The target was the DUF503 domain-containing protein from Spartinivicinus.

Target sequence: MVIQLLTLFFHLPGCRSLKEKRSRLGGLKDKFGRVTNVAITESDFHDLHQQAEWSVIIMAKDQSTVDRIIAQLELTIDQLDVLLIKITRERL

Starting nanobody, numbered sequentially along the chain: QVQLQESGGGLVQAGGSLRLSCAASGSKVSIRPMGWYRQAPGKEREFVAGITSDGSTNYADSVKGRFTISRDNAKNTVYLQMNSLKPEDTAVYYCAVFVSLLPLETSIRLGLALYWGQGTQVTVSS

Computed backbone of the complex, before any changes:
């Protein structure tokens, strides 16, 4: 059993409101928020328009299953109007 | 969205050389590892070569010493120089962009790529 915490740091160039910020990032929650082995939420910078921090916990049988989910996460992020500027990973 | 365009494929006699090019468009491509896969008829797609944004390379054992991967970050273009070509190198060669959130070796081991090109045919006659 593998449990990993990912912390994702985003810049949102040109974002002018919290409504716009949530719209640009909503695809992450829509795709991953109902997956039973993934927990995802915004964890900091809630009141900033052009910065976001999201936390993701992945629980899976092995590291390769976790890595496949990470790849899907990056594919989803790449389709969003945001810049992923930093990620940290921690095995729990 | 990333688009990948391969070029440079064709027909060549055994022992010959070809140079493949893959031009990538997209604002996020310059930080990502890129590489080449190939698929022969009736076989699964297999890794050929990969290169990180800072120039570290990986090769399949079957092509080491014969193929060289390089990249031009200013043009977002990756190249595959293929020397000493053999009939078993005959395949469709696909350009790939790998995830940046995983080490390149992990993505190769798991067969993971973020984007794929349309492919270019390389045919090596005996």
């Amino acid at each position: 059993m593998v449990i990993q915490l990912l912390t994702l740091f985003f810049h949102l160039p040109g974002c002018r409101s919290l409504k716009e910020k949530r719209s640009r990032l909503g695809g992450l929650k829509d795709k991953f928020g109902r997956v039973t082995n993934v927990a995802i939420t915004e964890s900091d910078f809630h009141d900033l328009h052009q910065q976001a921090e999201w936390s993701v916990i992945i629980m899976a049988k092995d590291q390769s299953t976790v890595d496949r989910i990470i790849a899907q996460l990056e594919l989803t992020i790449d389709q969003l109007d945001v810049l992923l500027i930093k990620i940290t990973r921690e095995r729990l | 969205q990333v688009q990948l365009q391969e070029s440079g494929g064709g027909l060549v006699q055994a022992g010959g050389s070809l140079r493949l090019s893959c031009a990538a468009s997209g604002s996020k491509v310059s930080i990502r590892p890129m590489g080449w896969y190939r698929q022969a008829p009736g076989k699964e797609r297999e890794f050929v070569a990969g290169i990180t944004s800072d120039g570290s390379t990986n090769y399949a054992d079957s092509v080491k010493g014969r193929f060289t991967i390089s990249r031009d970050n200013a043009k977002n273009t990756v190249y595959l120089q293929m020397n000493s070509l053999k009939p078993e190198d005959t395949a469709v060669y696909y350009c790939a962009v790998f995830v940046s959130l995983l080490p390149l070796e992990t993505s190769i081991r798991l067969g993971l790529a973020l984007y794929w090109g349309q492919g270019t045919q390389v045919t090596v006659s005996s």

All structures and binding outcomes here were computed, not measured in an assay.

## Trial 1: Arg32Asp + Leu101Val

Against the starting design, the Arg32Asp + Leu101Val variant's predicted binding was judged far worse. Arg32, in CDR1, had formed salt bridges with target Glu74 and Asp78, while Leu101, in CDR3, had rested against target Ile70, Glu74, Leu84 and Ile87. The variant could not be placed reliably. Aspartate may have repelled the acidic pair, and valine may have underfilled the hydrophobic patch.

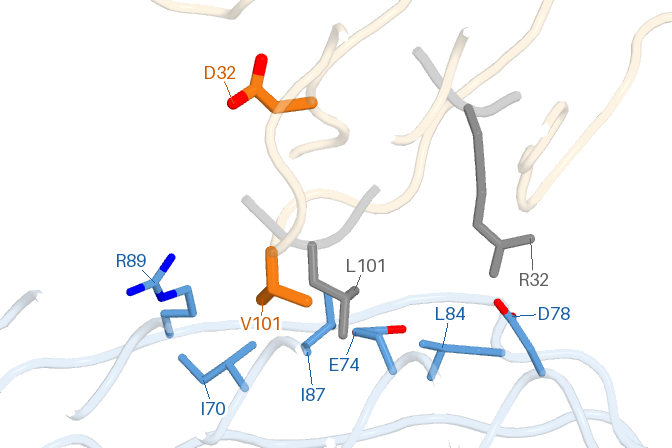
Arg32Asp + Leu101Val, with old side chains in gray, new ones in orange, and target residues including Ile70, Glu74, Asp78 and Leu84 in blue. These views use one predicted model apiece and draw its polar contacts as dashes; some don't hold up in repeat predictions, and the text doesn't count them.

## Trial 2: Arg32His + Leu102Lys

In the Arg32His + Leu102Lys variant, predicted recognition of the target was far poorer. No dependable binding geometry emerged. Mostly neutral histidine would be a weak substitute in Arg32's salt bridges, and lysine put a charge where CDR3's Leu102 had lain against target Asp67 and the nonpolar Ile70.

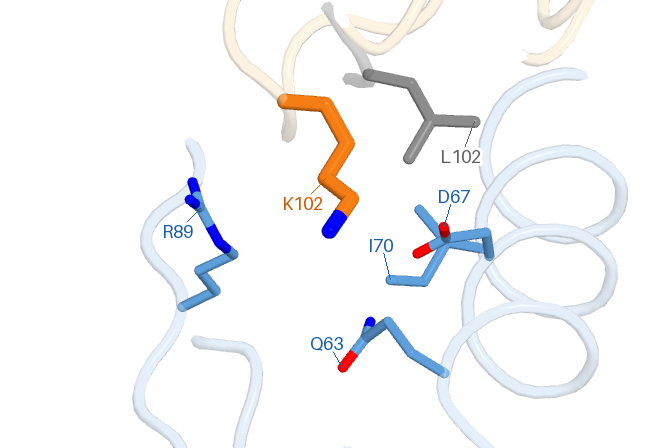
Leu102Lys beside target Gln63, Asp67, Ile70 and Arg89.

## Trial 3: Leu112Phe

After Leu112Phe, the binder was expected to bind more loosely. This CDR3 residue exchanged its contact with target Arg68 for one with Ala71. Binder Leu110 lost target Ser64, although binder Arg109 gained a salt bridge to target Asp67. The larger ring may have shifted the loop along the helix.

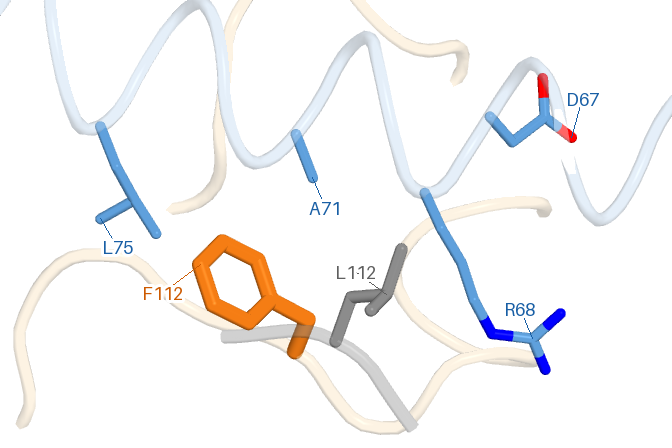
Leu112Phe with target Asp67, Arg68, Ala71 and Leu75.

## Trial 4: Leu101Tyr

The binder bearing Leu101Tyr was predicted to stick to the target less well than the starting design. Leucine had sat among target Ile70, Leu84 and Ile87, where helix meets strand. The variant's placement was uncertain, but burying tyrosine's hydroxyl in that nonpolar patch could have been costly.

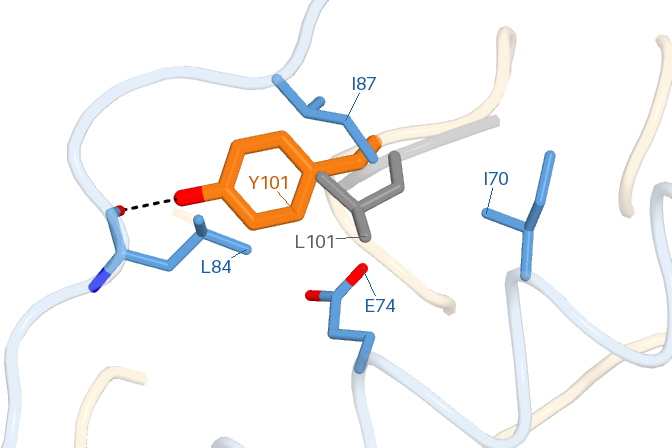
Leu101Tyr among target Ile70, Glu74, Leu84 and Ile87.

## Trial 5: Val99Arg

As modelled, the Val99Arg variant seemed to bind much less strongly than the starting design. Val99, in CDR3, had fitted against target Ala71 and Glu74, and no convincing complex formed with arginine there. The long side chain was perhaps hard to accommodate so close to the helix, despite the nearby negative charge.

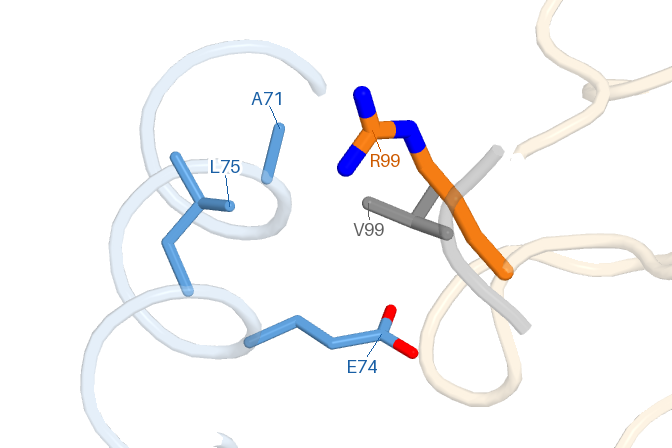
Val99Arg near target Ala71, Glu74 and Leu75.

## Trial 6: Ser53Val + Leu101Phe

The Ser53Val + Leu101Phe variant was compared with the start, and its predicted binding was judged better, making it the working design. Phe101 kept leucine's packing and its backbone hydrogen bonds to target Glu74 and Arg89, and also reached target Ile77. Binder Leu112 picked up target Ala71.

Position 53, in CDR2, made no lasting contact before or after. Phenylalanine was therefore the likelier contributor, plausibly filling the patch without tyrosine's hydroxyl, but it was not tested alone.

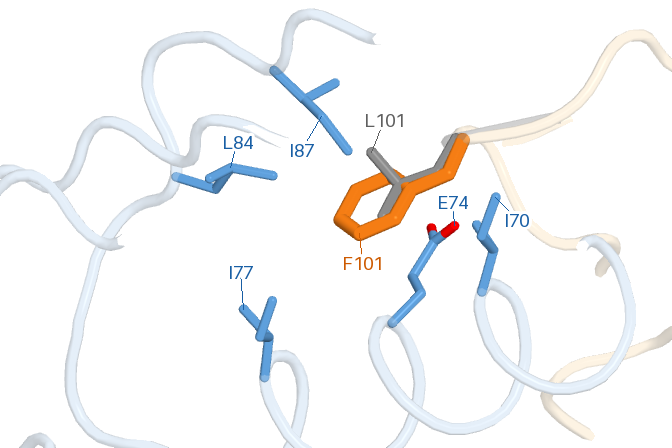
Leu101Phe among target Ile70, Glu74, Ile77, Leu84 and Ile87.

## Trial 7: Tyr115His

In the Tyr115His variant, computed recognition of the target was poorer than in the working design. Tyr115, in CDR3, had leaned on target Leu75 and hydrogen-bonded to Asp78, whereas the shorter histidine held neither. Binder Lys28 also lost its contacts with target Asp78 and Val82, suggesting that tyrosine helped keep CDR1 seated.

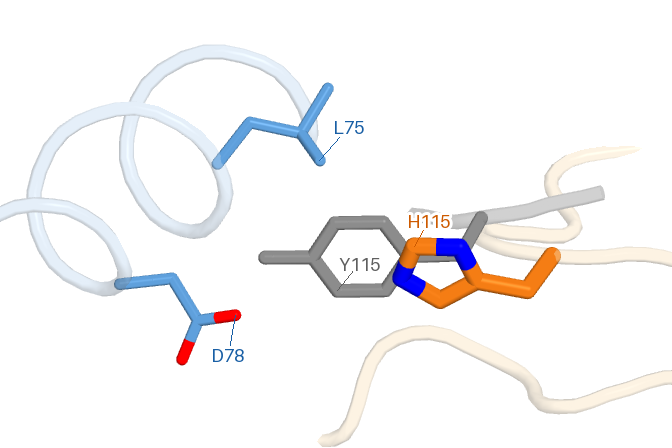
Tyr115His beside target Leu75 and Asp78.

## Trial 8: Tyr115Asn

After Tyr115Asn, the binder was predicted to hold on more loosely. Asparagine found no stable partner, and binder Lys28 again lost its hydrogen bonds to the target backbone at Asp78 and Val82. A polar group apparently was not enough without tyrosine's reach and broad ring.

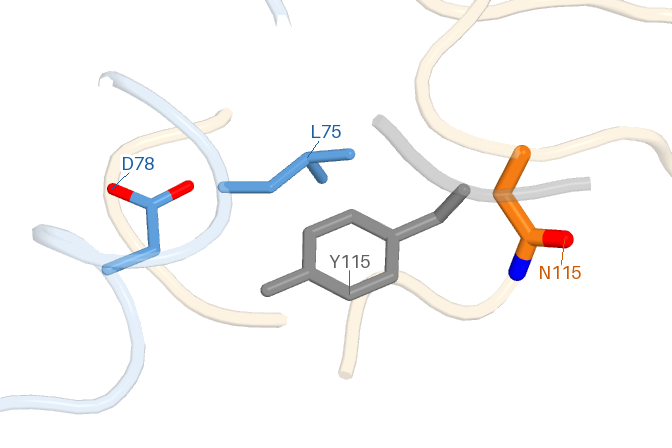
Tyr115Asn beside target Leu75 and Asp78.

## Trial 9: Val99Pro

The binder bearing Val99Pro was predicted to stick far better than the working design, and replaced it. Proline only grazed target Ala71 and Glu74, where valine had packed. Binder Arg32 gained packing against target Glu74, and binder Leu112 lost target Ala71. These small shifts did not explain so large a gain. Proline restricts the backbone and may have held CDR3 in a suitable shape.

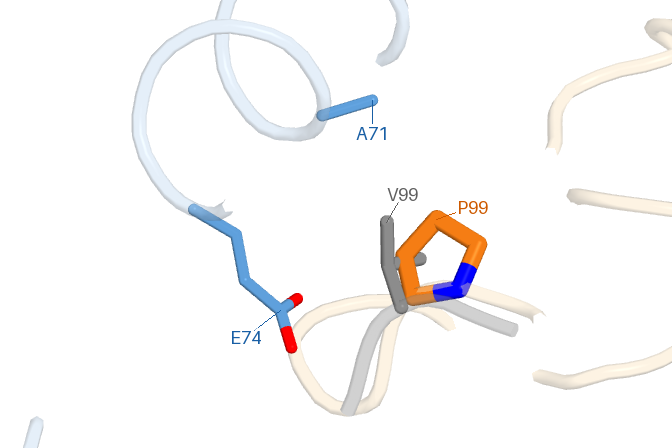
Val99Pro near target Ala71 and Glu74.

## Trial 10: Lys28Arg + Thr52Ser

In the prediction, the Lys28Arg + Thr52Ser variant seemed to bind about as strongly as the working design, which was retained. Lys28, in CDR1, had touched target Asp78 and hydrogen-bonded to the backbone of Leu80. Arginine bonded to the target backbone at Asp78 and Val82 instead, apparently an even trade. Binder position 52 stayed out of the interface.

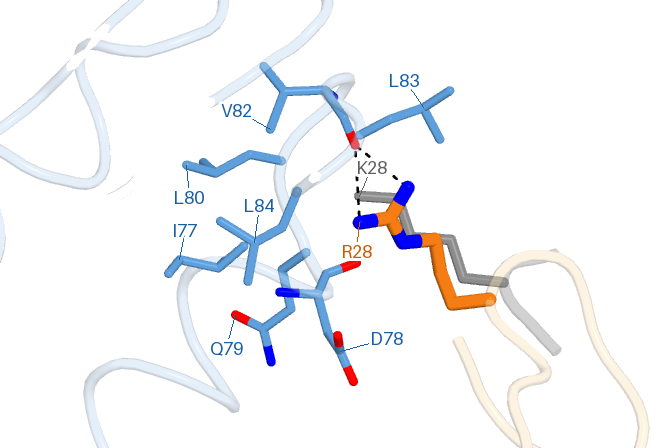
Lys28Arg with target residues including Asp78, Leu80 and Val82.

## Trial 11: Lys28Arg + Arg32Lys + Pro103Ser + Arg109Lys

Set against the working design, this variant's predicted binding was judged better, and all four mutations were carried forward. Arg28 now formed salt bridges with target Glu74 and Asp78 and lay against Asp78 and Leu84, while Lys32 preserved the bridges to both acids. Binder Leu114 gained target Ala71, and positions 103 and 109 made no persistent contact.

The added charge pairing may have helped. Arg28 had not made those bridges in trial 10, however, so its role probably depended on the accompanying mutations.

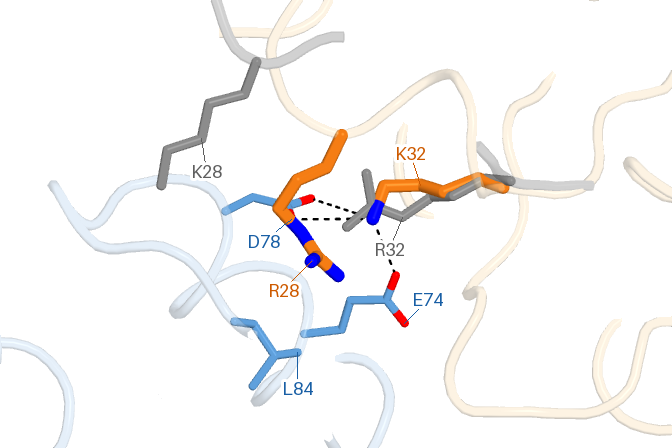
Lys28Arg + Arg32Lys with target Glu74, Asp78 and Leu84, the old binder overlaid on the new pose.

## Trial 12: Arg28Ile + Lys32Arg + Leu102Tyr + Leu112Trp

After these mutations, the binder was expected to bind much more loosely. It had no reliable placement. Isoleucine could not reproduce Arg28's salt bridges, and bulky rings may have crowded the helix where the leucines had met target Asp67, Arg68 and Ile70. Arginine at 32 had served earlier designs, making it a less likely cause.

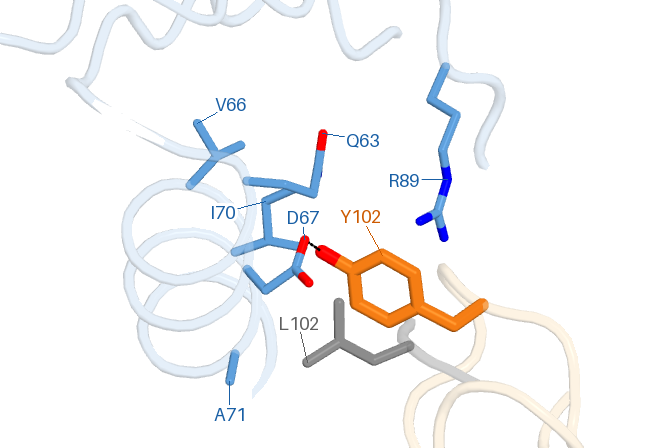
Leu102Tyr with target residues including Asp67, Ile70 and Arg89.

## Trial 13: Ser100Lys + Leu112Ser

The binder bearing Ser100Lys + Leu112Ser was computed to stick less well than the working design. In CDR3, Lys100 kept the backbone hydrogen bond to target Glu74 but lost the one made by serine's hydroxyl. Target Arg68 lost both its packing with binder residue 112 and its hydrogen bond with the backbone of binder Leu110. Binder Arg28 left target Leu84 and gained bonds to the target backbone, which apparently did not compensate.

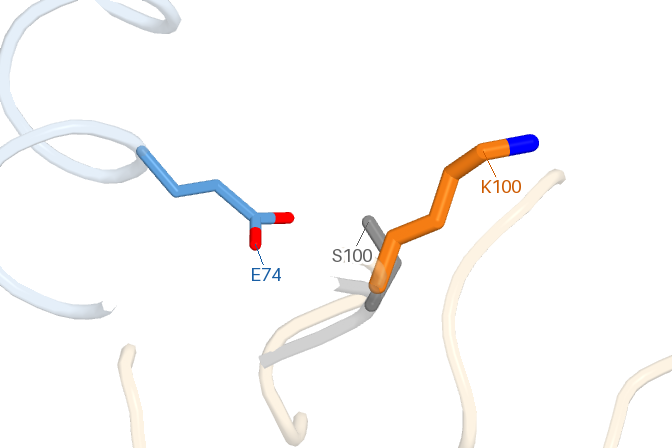
Ser100Lys beside target Glu74.

## Trial 14: Ser100Tyr + Leu102Trp + Leu112Gln + Leu114Ile

As modelled, this variant seemed to bind far less strongly than the working design. Its position on the target was unresolved. The mutations removed Ser100's side-chain bond to target Glu74 and altered leucines lining the helix, including Leu114, which had covered target Ala71, Glu74 and Leu75. Added bulk, polarity or altered branching could each have spoiled the fit.

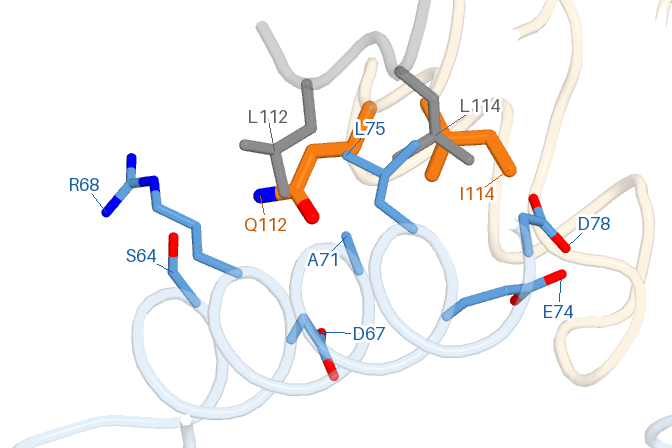
Leu112Gln + Leu114Ile along target residues including Arg68, Ala71, Glu74 and Leu75.

## Trial 15: Arg28Ile + Lys32Tyr + Ser100Thr + Leu110Tyr

Compared with the working design, this variant's computed binding was judged far worse. No trustworthy complex was obtained. Both positive charges facing target Glu74 and Asp78 were gone, a plausible cause. Tyrosine also replaced Leu110, which had fitted against target Ser64 and Asp67, and threonine added a branch at 100, so no single mutation could be blamed.

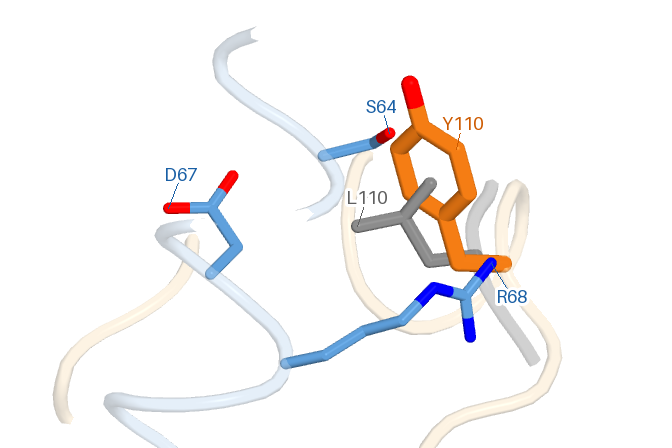
Leu110Tyr with target Ser64, Asp67 and Arg68, the variant overlaid on the earlier design's pose.

## Trial 16: Arg28Lys + Lys32Tyr + Pro99Arg + Ser103Pro

In this variant, predicted recognition of the target was far poorer. The CDR1 salt bridges disappeared: Lys28 bonded only to the target backbone, and Tyr32 merely brushed the acidic pair. Arg99 engaged target Ala71, Glu74 and Leu75, and binder Phe101 reached target Leu8, but binder Leu110 lost its hold on the helix. The binder appeared to have shifted, with the new contacts failing to offset those lost.

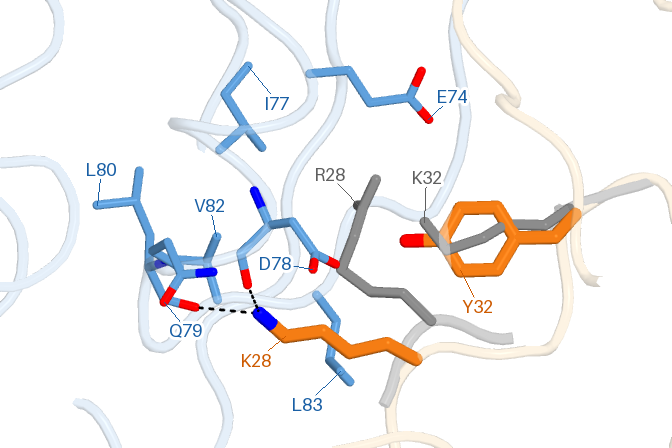
Arg28Lys + Lys32Tyr with target residues including Glu74, Asp78 and Leu80, the old binder overlaid on the new pose.

## The final design

The best design was that of trial 11, predicted to bind far better than the start through a confidently modelled interface. It carried Lys28Arg + Arg32Lys + Ser53Val + Val99Pro + Leu101Phe + Pro103Ser + Arg109Lys.

Final sequence: QVQLQESGGGLVQAGGSLRLSCAASGSRVSIKPMGWYRQAPGKEREFVAGITVDGSTNYADSVKGRFTISRDNAKNTVYLQMNSLKPEDTAVYYCAVFPSFLSLETSIKLGLALYWGQGTQVTVSS

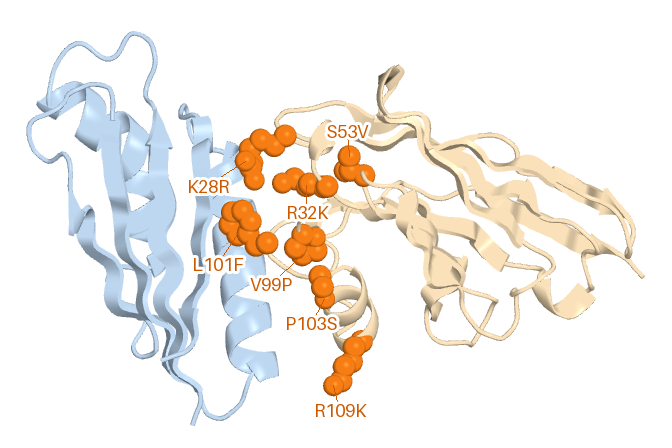
The final complex, with the target in pale blue, the binder in pale orange and side chains that differ from the start as orange spheres.

## What the predictions favored

The predictions favored surrounding target Glu74 and Asp78 with positive side chains at binder positions 28 and 32 and hydroxyls from Ser100 and Tyr115. The best designs placed phenylalanine at 101 in the target's hydrophobic patch of Ile70, Ile77, Leu84 and Ile87, and kept leucines at 102, 110, 112 and 114 along the helix. Proline at 99 gave the only gain traced to a single mutation.

Mutations disfavored on their own were arginine at 99, tyrosine at 101, phenylalanine at 112 and shorter polar residues at 115. Removing the CDR1 positive charges, replacing Ser100, or making the helix-facing leucines bulky or polar also fared poorly, though that evidence came from combined mutations.